# Reading an Antibody Interface on a Putative Phage Protein

## The starting pose

The target was a putative phage protein, possibly involved in DNA packaging, and the chain shown may be only one domain of it. The binder was an antibody Fv, made of a heavy-chain domain (VH) and a light-chain domain (VL). Structures and binding effects alike were computed with a model, not measured at the bench. Residues are numbered sequentially along each chain as shown, so the numbers do not follow an antibody scheme.

Target sequence: MITLEEVKTYMRIDSEDDDRKLSSLLFSAVSYMKNAVGSGLDSNDELYKLACCMLVCHWYENAGVTGKEDVLPLGINSIVTQLQGKYGGGTSEPREIK

Starting design, VH then VL: VH: DVQLQESGPGLVKPSQSLSLTCTVTGYSISGEVQLNWIRQFPGNKLEWMGYILYHGVTEYNPSLKSRISITRDTSKNQFFLQLNSVTTEDTATYYCAIREPNKFYWGQGTLVTVSA VL: DIVLTQSPTIMSVSPGEKVTLTCSASSSEFGSQYYWYQQKPGSSPKVWIYSTSNLASGVPARFSGSGSGTSYSLTISSMEAEDAASYFCLQHAFDSFTFGGGTKLELK

In silico complex, binder last:
């Protein structure tokens, strides 16, 4: 499972001031990825963890923006496509992970 | 298979604390989950009270923040609500709920009446 | 504070008719997600649609969800008797949840 500390390391955040907000964003990222890829997604998959970090970073940079549509980083769609191929769109068992 | 069961006193006196337990069977709360408390007032209005996330961080409804506490015990597969300084306006059906990324599970609800 | 407005409070629909329930948010934070819940009398609410348009497990294909920004809808392509229930929208912002007041959908 991806941890808050892994996300903070990725974002180079040292303080605890935003831990509450970062934790909520992380759960939203987890939700997004598992909805997009499906229940077969391995929570320890490093590409999944990277995508969660990218989503948290994206939303954190845009926190407090209202009335604006969320346009996700293009790298997210590529990662989702790869994970869907690996886990079969949420209905397949994971393929070999190397 | 997944069951959430709320337990606690059905009657609480004003100014006291309301304490509820959600006991979960058929599902582990130590996974990537959000553990919620929600209440429904007479007249059917729903209010999200707060949650605790799988890494232990809590978020509360601002209207309740000064008097609410949500905790968990993953070894017992339970999570808890404490609401302090209750009034008759806290009379509601209280639900525990688990949000996992693709599914929600709701308890059956327990009515808590606050009256002298 | 976010307010979700669902109108009308009660809607009566004949069998086979198309139904559109609406949810209007007073504002929407970047990255907010929207859910729909169904509740029948004597039962707990059940998630019906998550993340705007995804049907929960076991939800009939006649249901759909759509929306963006502050305007969201739940549509039933052809009303059936079992669809009579109260429907609540929910906005999940990153650090809070807000429920709408609900629409009671009745069979005419």
């Amino acid at each position: 499972m991806i941890t808050l500390e892994e996300v903070k390391t990725y974002m180079r955040i040292d303080s605890e001031d935003d831990d509450r907000k970062l934790s909520s964003l992380l759960f939203s990222a987890v939700s997004y990825m598992k909805n997009a890829v499906g229940s077969g997604l391995d929570s320890n998959d490093e590409l999944y963890k990277l995508a969660c970090c990218m989503l948290v970073c994206h939303w954190y940079e845009n926190a407090g923006v209202t009335g604006k549509e969320d346009v996700l980083p293009l790298g997210i769609n590529s990662i989702v496509t790869q994970l869907q191929g690996k886990y079969g769109g949420g209905t397949s068992e994971p393929r070999e992970i190397k | 298979d997944v069951q959430l069961q709320e337990s606690g006193p059905g009657l609480v006196k004003p100014s006291q604390s309301l304490s509820l337990t959600c006991t979960v069977t058929g599902y582990s709360i130590s996974g990537e989950v959000q553990l919620n408390w929600i209440r429904q007032f007479p007249g059917n209005k729903l209010e999200w009270m707060g949650y605790i996330l799988y890494h232990g961080v809590t978020e509360y409804n601002p209207s309740l923040k000064s008097r609410i506490s949500i905790t968990r015990d993953t070894s017992k597969n339970q999570f808890f609500l404490q609401l302090n300084s209750v009034t008759t306006e806290d009379t509601a059906t209280y639900y525990c709920a688990i949000r996992e990324p693709n599914k929600f599970y709701w308890g059956q609800g327990t009515l808590v009446t606050v009256s002298a | 504070d976010i307010v979700l407005t669902q109108s009308p409070t009660i809607m009566s629909v004949s069998p086979g008719e198309k139904v559109t329930l609406t949810c209007s948010a007073s504002s929407s934070e970047f990255g907010s997600q929207y859910y729909w819940y169904q509740q029948k009398p004597g039962s707990s609410p059940k998630v019906w649609i998550y993340s705007t348009s995804n049907l929960a497990s076991g939800v009939p294909a006649r249901f759909s969800g759509s929306g963006s920004g502050t305007s969201y809808s739940l549509t039933i392509s052809s009303m059936e008797a079992e669809d009579a229930a109260s429907y609540f929208c929910l906005q999940h912002a990153f650090d809070s949840f807000t429920f709408g007041g609900g629409t009671k959908l009745e069979l005419k």

VH covered most of the site. In CDR-H1, VH Glu32 formed a salt bridge with the target's Lys34, hydrogen-bonded to its Ser43 and Tyr48, and lay against its Met1 and Val30, while VH Gln34 touched its Phe27. In CDR-H2, VH Leu53 met the target's Ser23 and Phe27, VH Tyr51 hydrogen-bonded to its Ser24, and VH Glu59 formed a salt bridge with its Arg20. CDR-H3 reached the target's Phe27, Val30, Ser31, Lys34 and Asn35. From VL, Phe30 and Phe94 both touched the target's Trp59. The site therefore offered two positive charges, Lys34 and Arg20, around a greasy patch that included Phe27.

## CDR-H1, CDR-H2 and CDR-H3 around Lys34

The first round combined VH E32T/L53S with VL Y50W. VH Glu32 and VH Leu53 made the contacts just described, and VL Tyr50, a framework residue, rested against the target's Asn35. Entry for VH E32T/L53S with VL Y50W: relative to the incumbent, predicted binding deteriorated. The model could not place the new side chains reliably, so there were no new contacts to read. Threonine has no charge to offer Lys34, which may have contributed, but the three replacements were not separated. The starting design remained the incumbent.

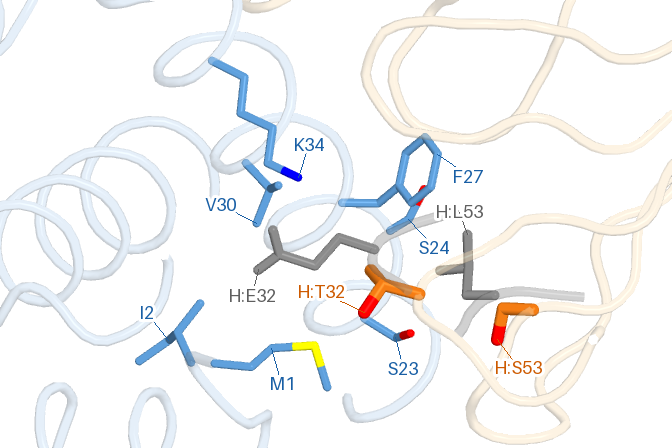
VH E32T/L53S is shown near the target's Met1, Ile2, Ser23, Ser24, Phe27, Val30 and Lys34, with old side chains gray, new ones orange and target residues blue. The close-ups each come from a single predicted structure, whose polar contacts are dashed; a bond that most other predictions lack is treated as absent in the text.

The next round made one replacement, VH P101A in CDR-H3. VH Pro101 had touched the target's Val30, Ser31 and Lys34. Introducing P101A into the binder greatly increased its predicted affinity for the target. VH Ala101 itself kept only Lys34, but its neighbours did more: VH Glu100 formed a salt bridge with Lys34, VH Glu32 now also lay against that lysine, and the backbone of VH Asn102 hydrogen-bonded to the target's Asn35. VL Ser28 and VL Phe30 lost backbone hydrogen bonds to the target. Alanine is smaller than proline and less rigid, which probably let the loop settle differently. P101A was carried forward.

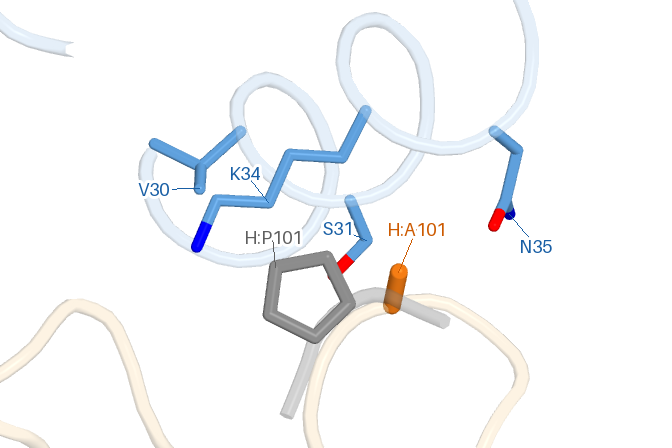
VH P101A is shown near the target's Val30, Ser31, Lys34 and Asn35.

The following round joined VH V33I, V57D and E100K. VH Val33 in CDR-H1 only grazed the target's Phe27, VH Val57 in CDR-H2 touched its Arg20 and Ser23, and VH Glu100 held the new salt bridge with Lys34. Here is what V33I/V57D/E100K did to this binder: by the model's estimate, it lowered affinity by a large margin. VH Asp57 hydrogen-bonded to Ser23 but no longer touched Arg20, VH Lys100 had no lasting contact, and the binder moved on the target. Putting a positive charge where a negative one had faced Lys34 is a likely cause, though the set does not prove it. The incumbent stayed.

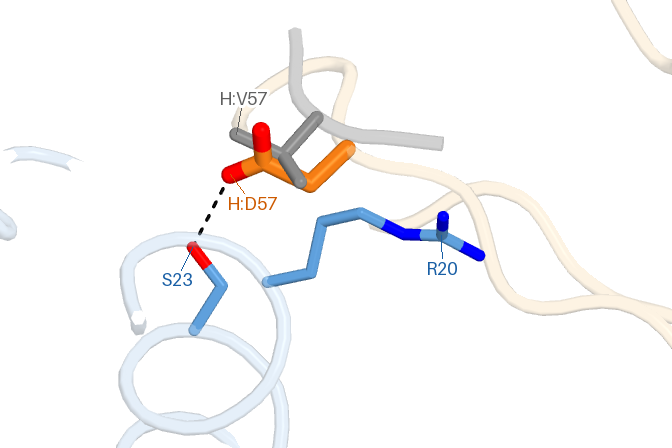
VH V57D is shown near the target's Arg20 and Ser23.

## CDR-L3 and its partners in VH

This round paired VH R99G with VL F94Y/D95E. VH Arg99 in CDR-H3 lay against the target's Phe27. In CDR-L3, VL Phe94 touched the target's Leu25, Ser28 and Trp59, and VL Asp95 came only lightly near its Ser24. Entry for VH R99G with VL F94Y/D95E: relative to the incumbent, binding was predicted to deteriorate. VH Gly99 retained only a trace of contact with Phe27. VL Tyr94 moved to the target's Lys21 and Ser24, with a backbone hydrogen bond to the latter, and VL Glu95 skimmed Arg20 and Lys21. Glycine has no side chain to replace arginine's, a plausible part of the loss. None of the set was kept.

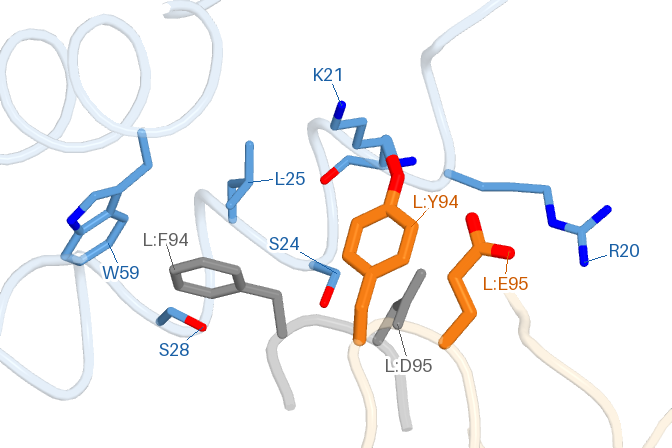
VL F94Y/D95E is shown near the target's Arg20, Lys21, Ser24, Leu25, Ser28 and Trp59.

VL D95E returned in the next round, this time with VH Q34L. VH Gln34 touched the target's Phe27, and VL Asp95 again had only slight contact with Ser24. Introducing VH Q34L with VL D95E into the binder decreased its predicted affinity for the target. VH Leu34 still touched Phe27, and VL Glu95 now reached Lys21. Meanwhile VH Tyr51 lost its hydrogen bond to Ser24, and VH Tyr54 lost the one to the backbone of the target's Ile2. Leucine lacks glutamine's polar group, which may have mattered, but the contacts at position 34 do not show how. The incumbent was unchanged.

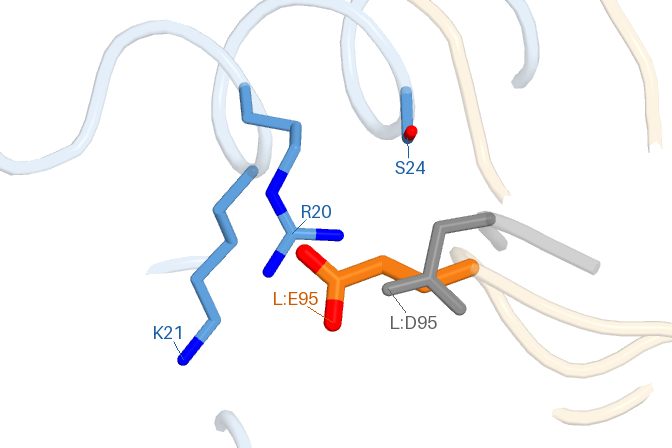
VL D95E is shown near the target's Arg20, Lys21 and Ser24.

The next set was VH E32K with VL F94Y/D95K. VH Glu32 was paired with the target's Lys34 and hydrogen-bonded to Tyr48, while VL Phe94 and VL Asp95 held the places already described. Here is what VH E32K with VL F94Y/D95K did to this binder: it was predicted to lower affinity by a large margin. The model put the binder in a different pose altogether. There VH Lys32 hydrogen-bonded to the backbone of the target's Asn35 and, through its own backbone, to Gly90; VL Tyr94 hydrogen-bonded to Asp45, and VL Lys95 lay against Gln82. A lysine at VH 32 would repel Lys34 in the old pose, which probably helped to disfavor it. The incumbent stood.

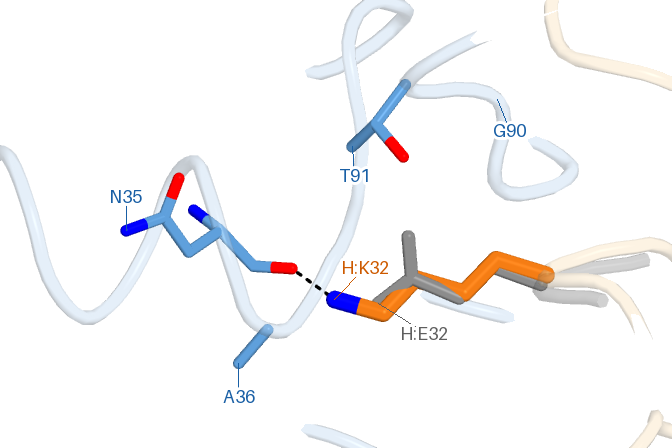
VH E32K is shown near the target's Asn35, Ala36, Gly90 and Thr91, with the old binder laid onto the new pose.

## CDR-H2, CDR-H3 and CDR-L1

Three loops changed together in this round: VH V57F/E100D and VL G31L. VH Val57 touched the target's Arg20 and Ser23, VH Glu100 was bound to Lys34 by a salt bridge, and VL Gly31 in CDR-L1 had no lasting contact. Entry for VH V57F/E100D with VL G31L: relative to the incumbent, predicted binding improved. VH Phe57 reached Leu4 and Asp19 as well as Arg20 and Ser23, VH Asp100 preserved the salt bridge, and VL Leu31 met Trp59. The binder shifted, and VL Phe94 now touched Lys21, Ser24 and Leu25 instead of Ser28 and Trp59. The larger nonpolar side chains may have helped, but the credit belongs to the set. All three replacements were carried forward.

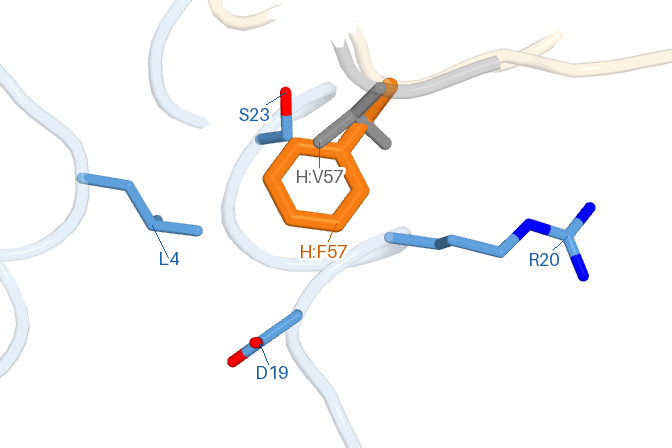
VH V57F is shown near the target's Leu4, Asp19, Arg20 and Ser23.

The next round stayed within VH, with Q34V, I98Q and A101V. VH Gln34 touched the target's Phe27, VH Ile98 had no lasting contact with the target, and VH Ala101 now lay against both Ser31 and Lys34. Introducing Q34V/I98Q/A101V into the binder sharply decreased its predicted affinity for the target. The model gave no dependable placement for any of the new side chains. Valine is bulkier than alanine, so crowding at position 101 is one possible cause, but the set leaves the question open. The incumbent was retained.

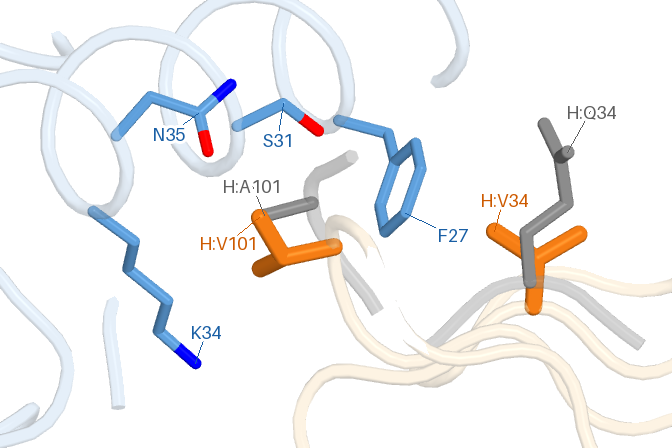
VH A101V/Q34V is shown near the target's Phe27, Ser31, Lys34 and Asn35.

VH Ala101 was also part of the next set, L53F/A101G/N102D. VH Leu53 touched the target's Ser23 and Phe27, and VH Asn102 lay against Asn35 with a backbone hydrogen bond to it. Here is what L53F/A101G/N102D did to this binder: in the model's estimate, it lowered affinity by a large margin. VH Phe53 exchanged Ser23 for Leu26, VH Gly101 had only faint contact, and VH Asp102 kept its predecessor's contacts. The pose shifted, and VH Glu32 lost its salt bridge with Lys34. Phenylalanine is larger than leucine and may have crowded position 53, though the three changes cannot be told apart. The incumbent stayed in place.

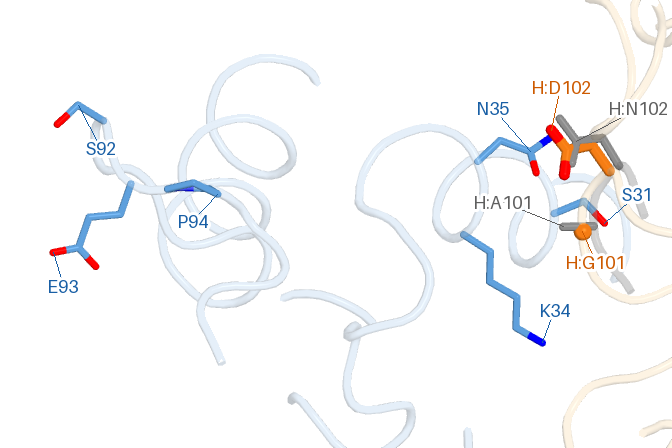
VH N102D/A101G is shown near the target's Ser31, Lys34, Asn35, Ser92, Glu93 and Pro94.

Position 53 changed again in the next round, through VH L53N with VL S28G. VH Leu53 had its usual contacts with Ser23 and Phe27, while VL Ser28 in CDR-L1 had no lasting contact. Entry for VH L53N with VL S28G: relative to the incumbent, binding was predicted to deteriorate greatly. Neither new residue could be placed dependably. Asparagine is polar and a poor match for the aromatic Phe27, so it is the likelier culprit, but VL S28G was not tested apart. Neither replacement was kept.

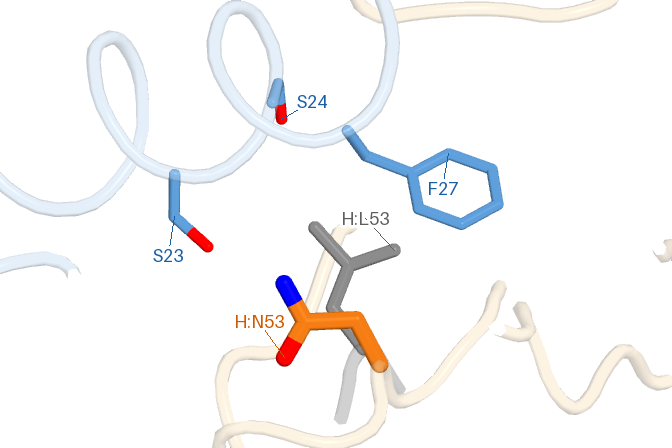
VH L53N is shown near the target's Ser23, Ser24 and Phe27, with the variant laid onto the earlier design's pose.

## CDR-L1, CDR-L3 and CDR-H2

A single replacement followed, VL S32A in CDR-L1. VL Ser32 had no lasting contact with the target. Introducing S32A into the binder left its predicted affinity for the target about unchanged. VL Ala32 made no lasting contact either, although the pose shifted a little and VH His55 no longer touched Leu26. A small side chain away from the target probably has little to gain or lose. The incumbent continued without it.

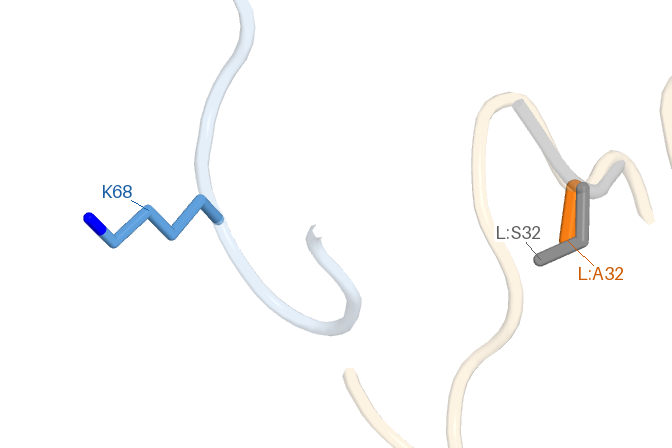
VL S32A is shown near the target's Lys68.

VL F94P, in CDR-L3, was then tried alone. VL Phe94 lay against the target's Lys21, Ser24 and Leu25. Here is what F94P did to this binder: it was predicted to keep affinity about the same. VL Pro94 touched only Ser24. The aromatic ring's extra contacts therefore seem to have contributed little in this pose. The incumbent kept its phenylalanine.

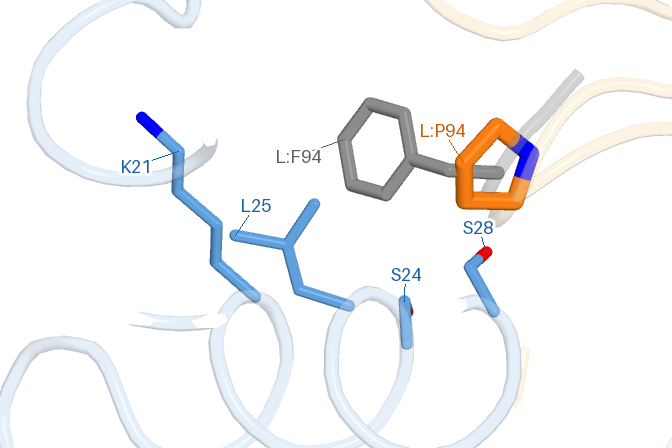
VL F94P is shown near the target's Lys21, Ser24, Leu25 and Ser28.

The next round tested VH Y51V in CDR-H2. VH Tyr51 hydrogen-bonded to the target's Ser24. Entry for Y51V: relative to the incumbent, predicted binding deteriorated greatly. VH Val51 had no lasting contact, the pose shifted, and the backbone of VH Asn102 lost its hydrogen bond to Asn35. Valine has neither tyrosine's aromatic ring nor its hydroxyl, and losing one or both probably explains the fall. The incumbent kept VH Tyr51.

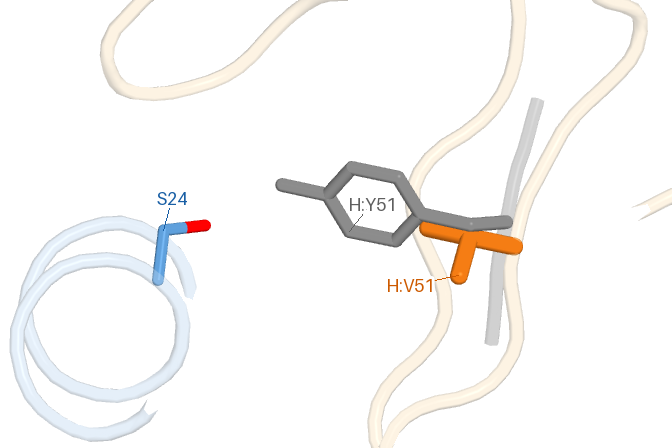
VH Y51V is shown near the target's Ser24.

VL F94P then came back, joined by VH H55T. VH His55 in CDR-H2 hydrogen-bonded to the target's Ser23 and touched Leu26, and VL Phe94 had the contacts seen before. Introducing VH H55T with VL F94P into the binder increased its predicted affinity for the target. VH Thr55 kept the hydrogen bond to Ser23 but gave up Leu26, VL Pro94 again met only Ser24, and VH Glu32 gained a hydrogen bond to the backbone of Ile2. Since F94P alone had made no clear difference, the gain probably came from H55T or from the pairing; threonine is smaller than histidine yet still polar. Both replacements were carried forward.

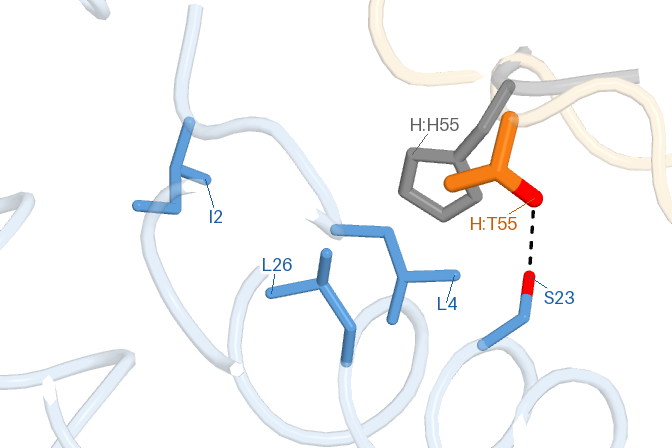
VH H55T is shown near the target's Ile2, Leu4, Ser23 and Leu26.

## The edges of VH and VL

This round placed S30R, G31E and F57S together in VH. VH Ser30 and VH Gly31, in CDR-H1, only brushed the target's Met1, while VH Phe57 lay against Leu4, Asp19, Arg20 and Ser23. Here is what S30R/G31E/F57S did to this binder: its predicted affinity stayed about the same. VH Arg30 and VH Glu31 still only brushed Met1, and VH Ser57 had faint contact with three of its predecessor's four partners. VH Tyr51 also lost its hydrogen bond to Ser24. The contacts do not explain why so much could go without a predicted cost. The incumbent kept all three original residues.

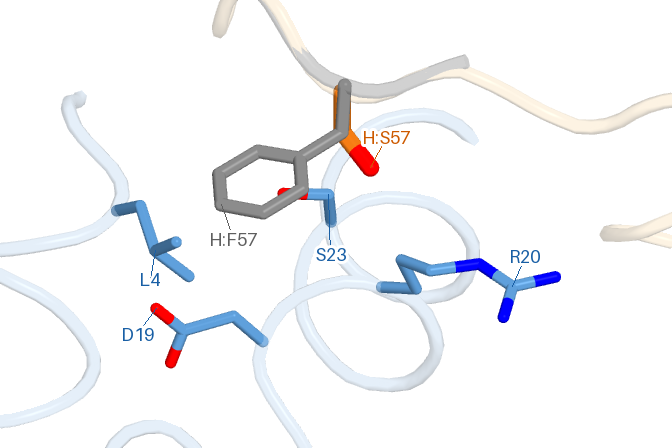
VH F57S is shown near the target's Leu4, Asp19, Arg20 and Ser23.

The next replacement was VL Y50I in the framework. After the earlier shifts in pose, VL Tyr50 had only slight contact with the target's Glu93. Entry for Y50I: relative to the incumbent, predicted binding persisted about unchanged. VL Ile50 had no lasting contact, which suggests that the tyrosine had been adding little there. It was not carried forward.

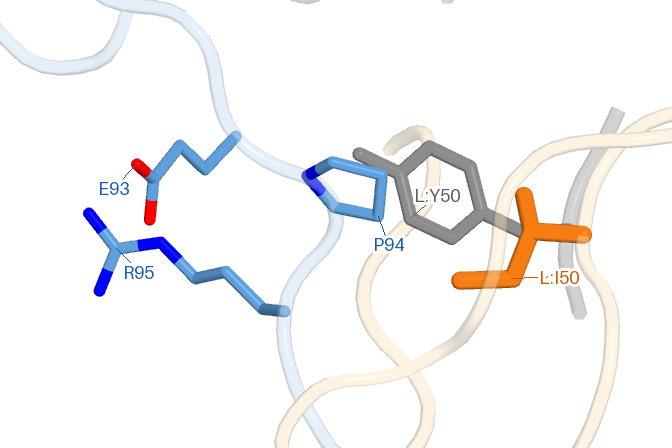
VL Y50I is shown near the target's Glu93, Pro94 and Arg95.

VL S57K, in CDR-L2, came next. VL Ser57 had no lasting contact with the target. Introducing S57K into the binder left its predicted affinity for the target about unchanged. VL Lys57 made no lasting contact either, though VL Phe30 now touched Asn62. A charge without a steady partner probably adds little. The incumbent stayed as it was.

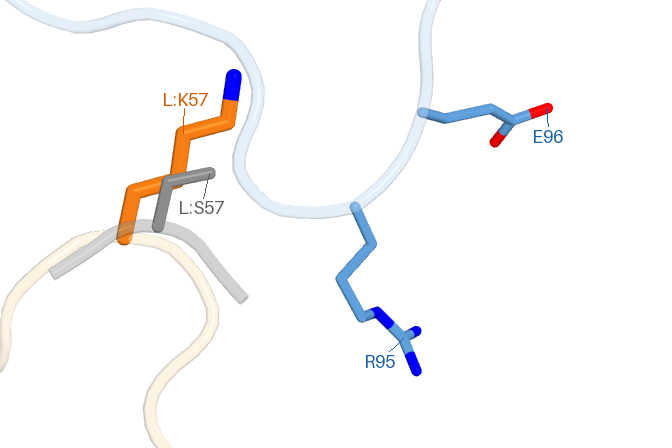
VL S57K is shown near the target's Arg95 and Glu96.

VH V33I, seen earlier within a set, was then tried alone. VH Val33 only grazed the target's Phe27. Here is what V33I did to this binder: it was predicted to keep affinity about the same. VH Ile33 grazed Phe27 in the same way, as expected for two similar nonpolar side chains. VH Glu32 lost its salt bridge with Lys34, yet the prediction hardly moved, perhaps because VH Asp100 still faced that lysine. The incumbent kept its valine.

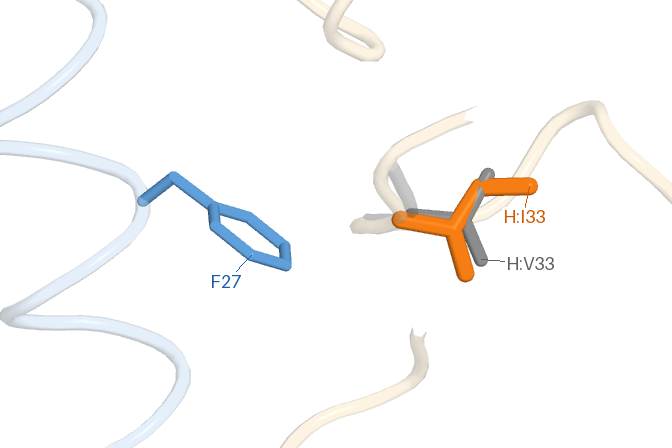
VH V33I is shown near the target's Phe27.

## The final complex

The last incumbent was the best design overall, and its binding was predicted to be far better than the starting design's. It carried H55T/V57F/E100D/P101A in VH and G31L/F94P in VL.

Final design, VH then VL: VH: DVQLQESGPGLVKPSQSLSLTCTVTGYSISGEVQLNWIRQFPGNKLEWMGYILYTGFTEYNPSLKSRISITRDTSKNQFFLQLNSVTTEDTATYYCAIRDANKFYWGQGTLVTVSA VL: DIVLTQSPTIMSVSPGEKVTLTCSASSSEFLSQYYWYQQKPGSSPKVWIYSTSNLASGVPARFSGSGSGTSYSLTISSMEAEDAASYFCLQHAPDSFTFGGGTKLELK

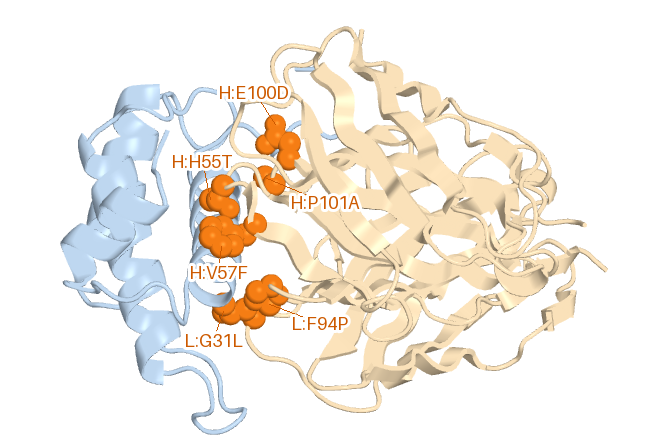
The whole final complex is shown with the target in pale blue, the binder in pale orange, and side chains that differ from the start as orange spheres.

## What this target wants from a binder

The predictions favored acidic side chains facing the target's Lys34. VH 100 worked as Glu or Asp, and the set that put Lys there fell far. VH Glu32 looked worth keeping, since the sets with Thr or Lys both lost, although its salt bridge could vanish without a predicted cost. VH Glu59 faced Arg20 throughout and was never tested.

Against Phe27 and Ser23, the predictions favored Leu at VH 53: sets containing Ser, Asn or Phe all fell. VH Gln34 also looked better kept, as the sets with Leu or Val lost. VH Tyr51 has firmer support, because Y51V alone was costly, though its hydrogen bond to Ser24 may not be the whole reason.

In CDR-H3, a small residue suited VH 101. Ala clearly beat Pro when tested alone, while Val and Gly appeared only in sets that fell far. At VH 55, Thr was favored over His, with the caveat that it arrived beside VL F94P. Phe at VH 57 came in with a winning set, but Ser later did about as well in another, so its value remains uncertain.

VL had more freedom. Ala at 32, Ile at 50, Lys at 57 and Pro at 94 each changed little alone, which makes these positions candidates for adjusting other properties. The predictions advise most strongly against placing positive charge near Lys34, polar or oversized side chains at VH 53, and anything that strips VH 51 of its tyrosine.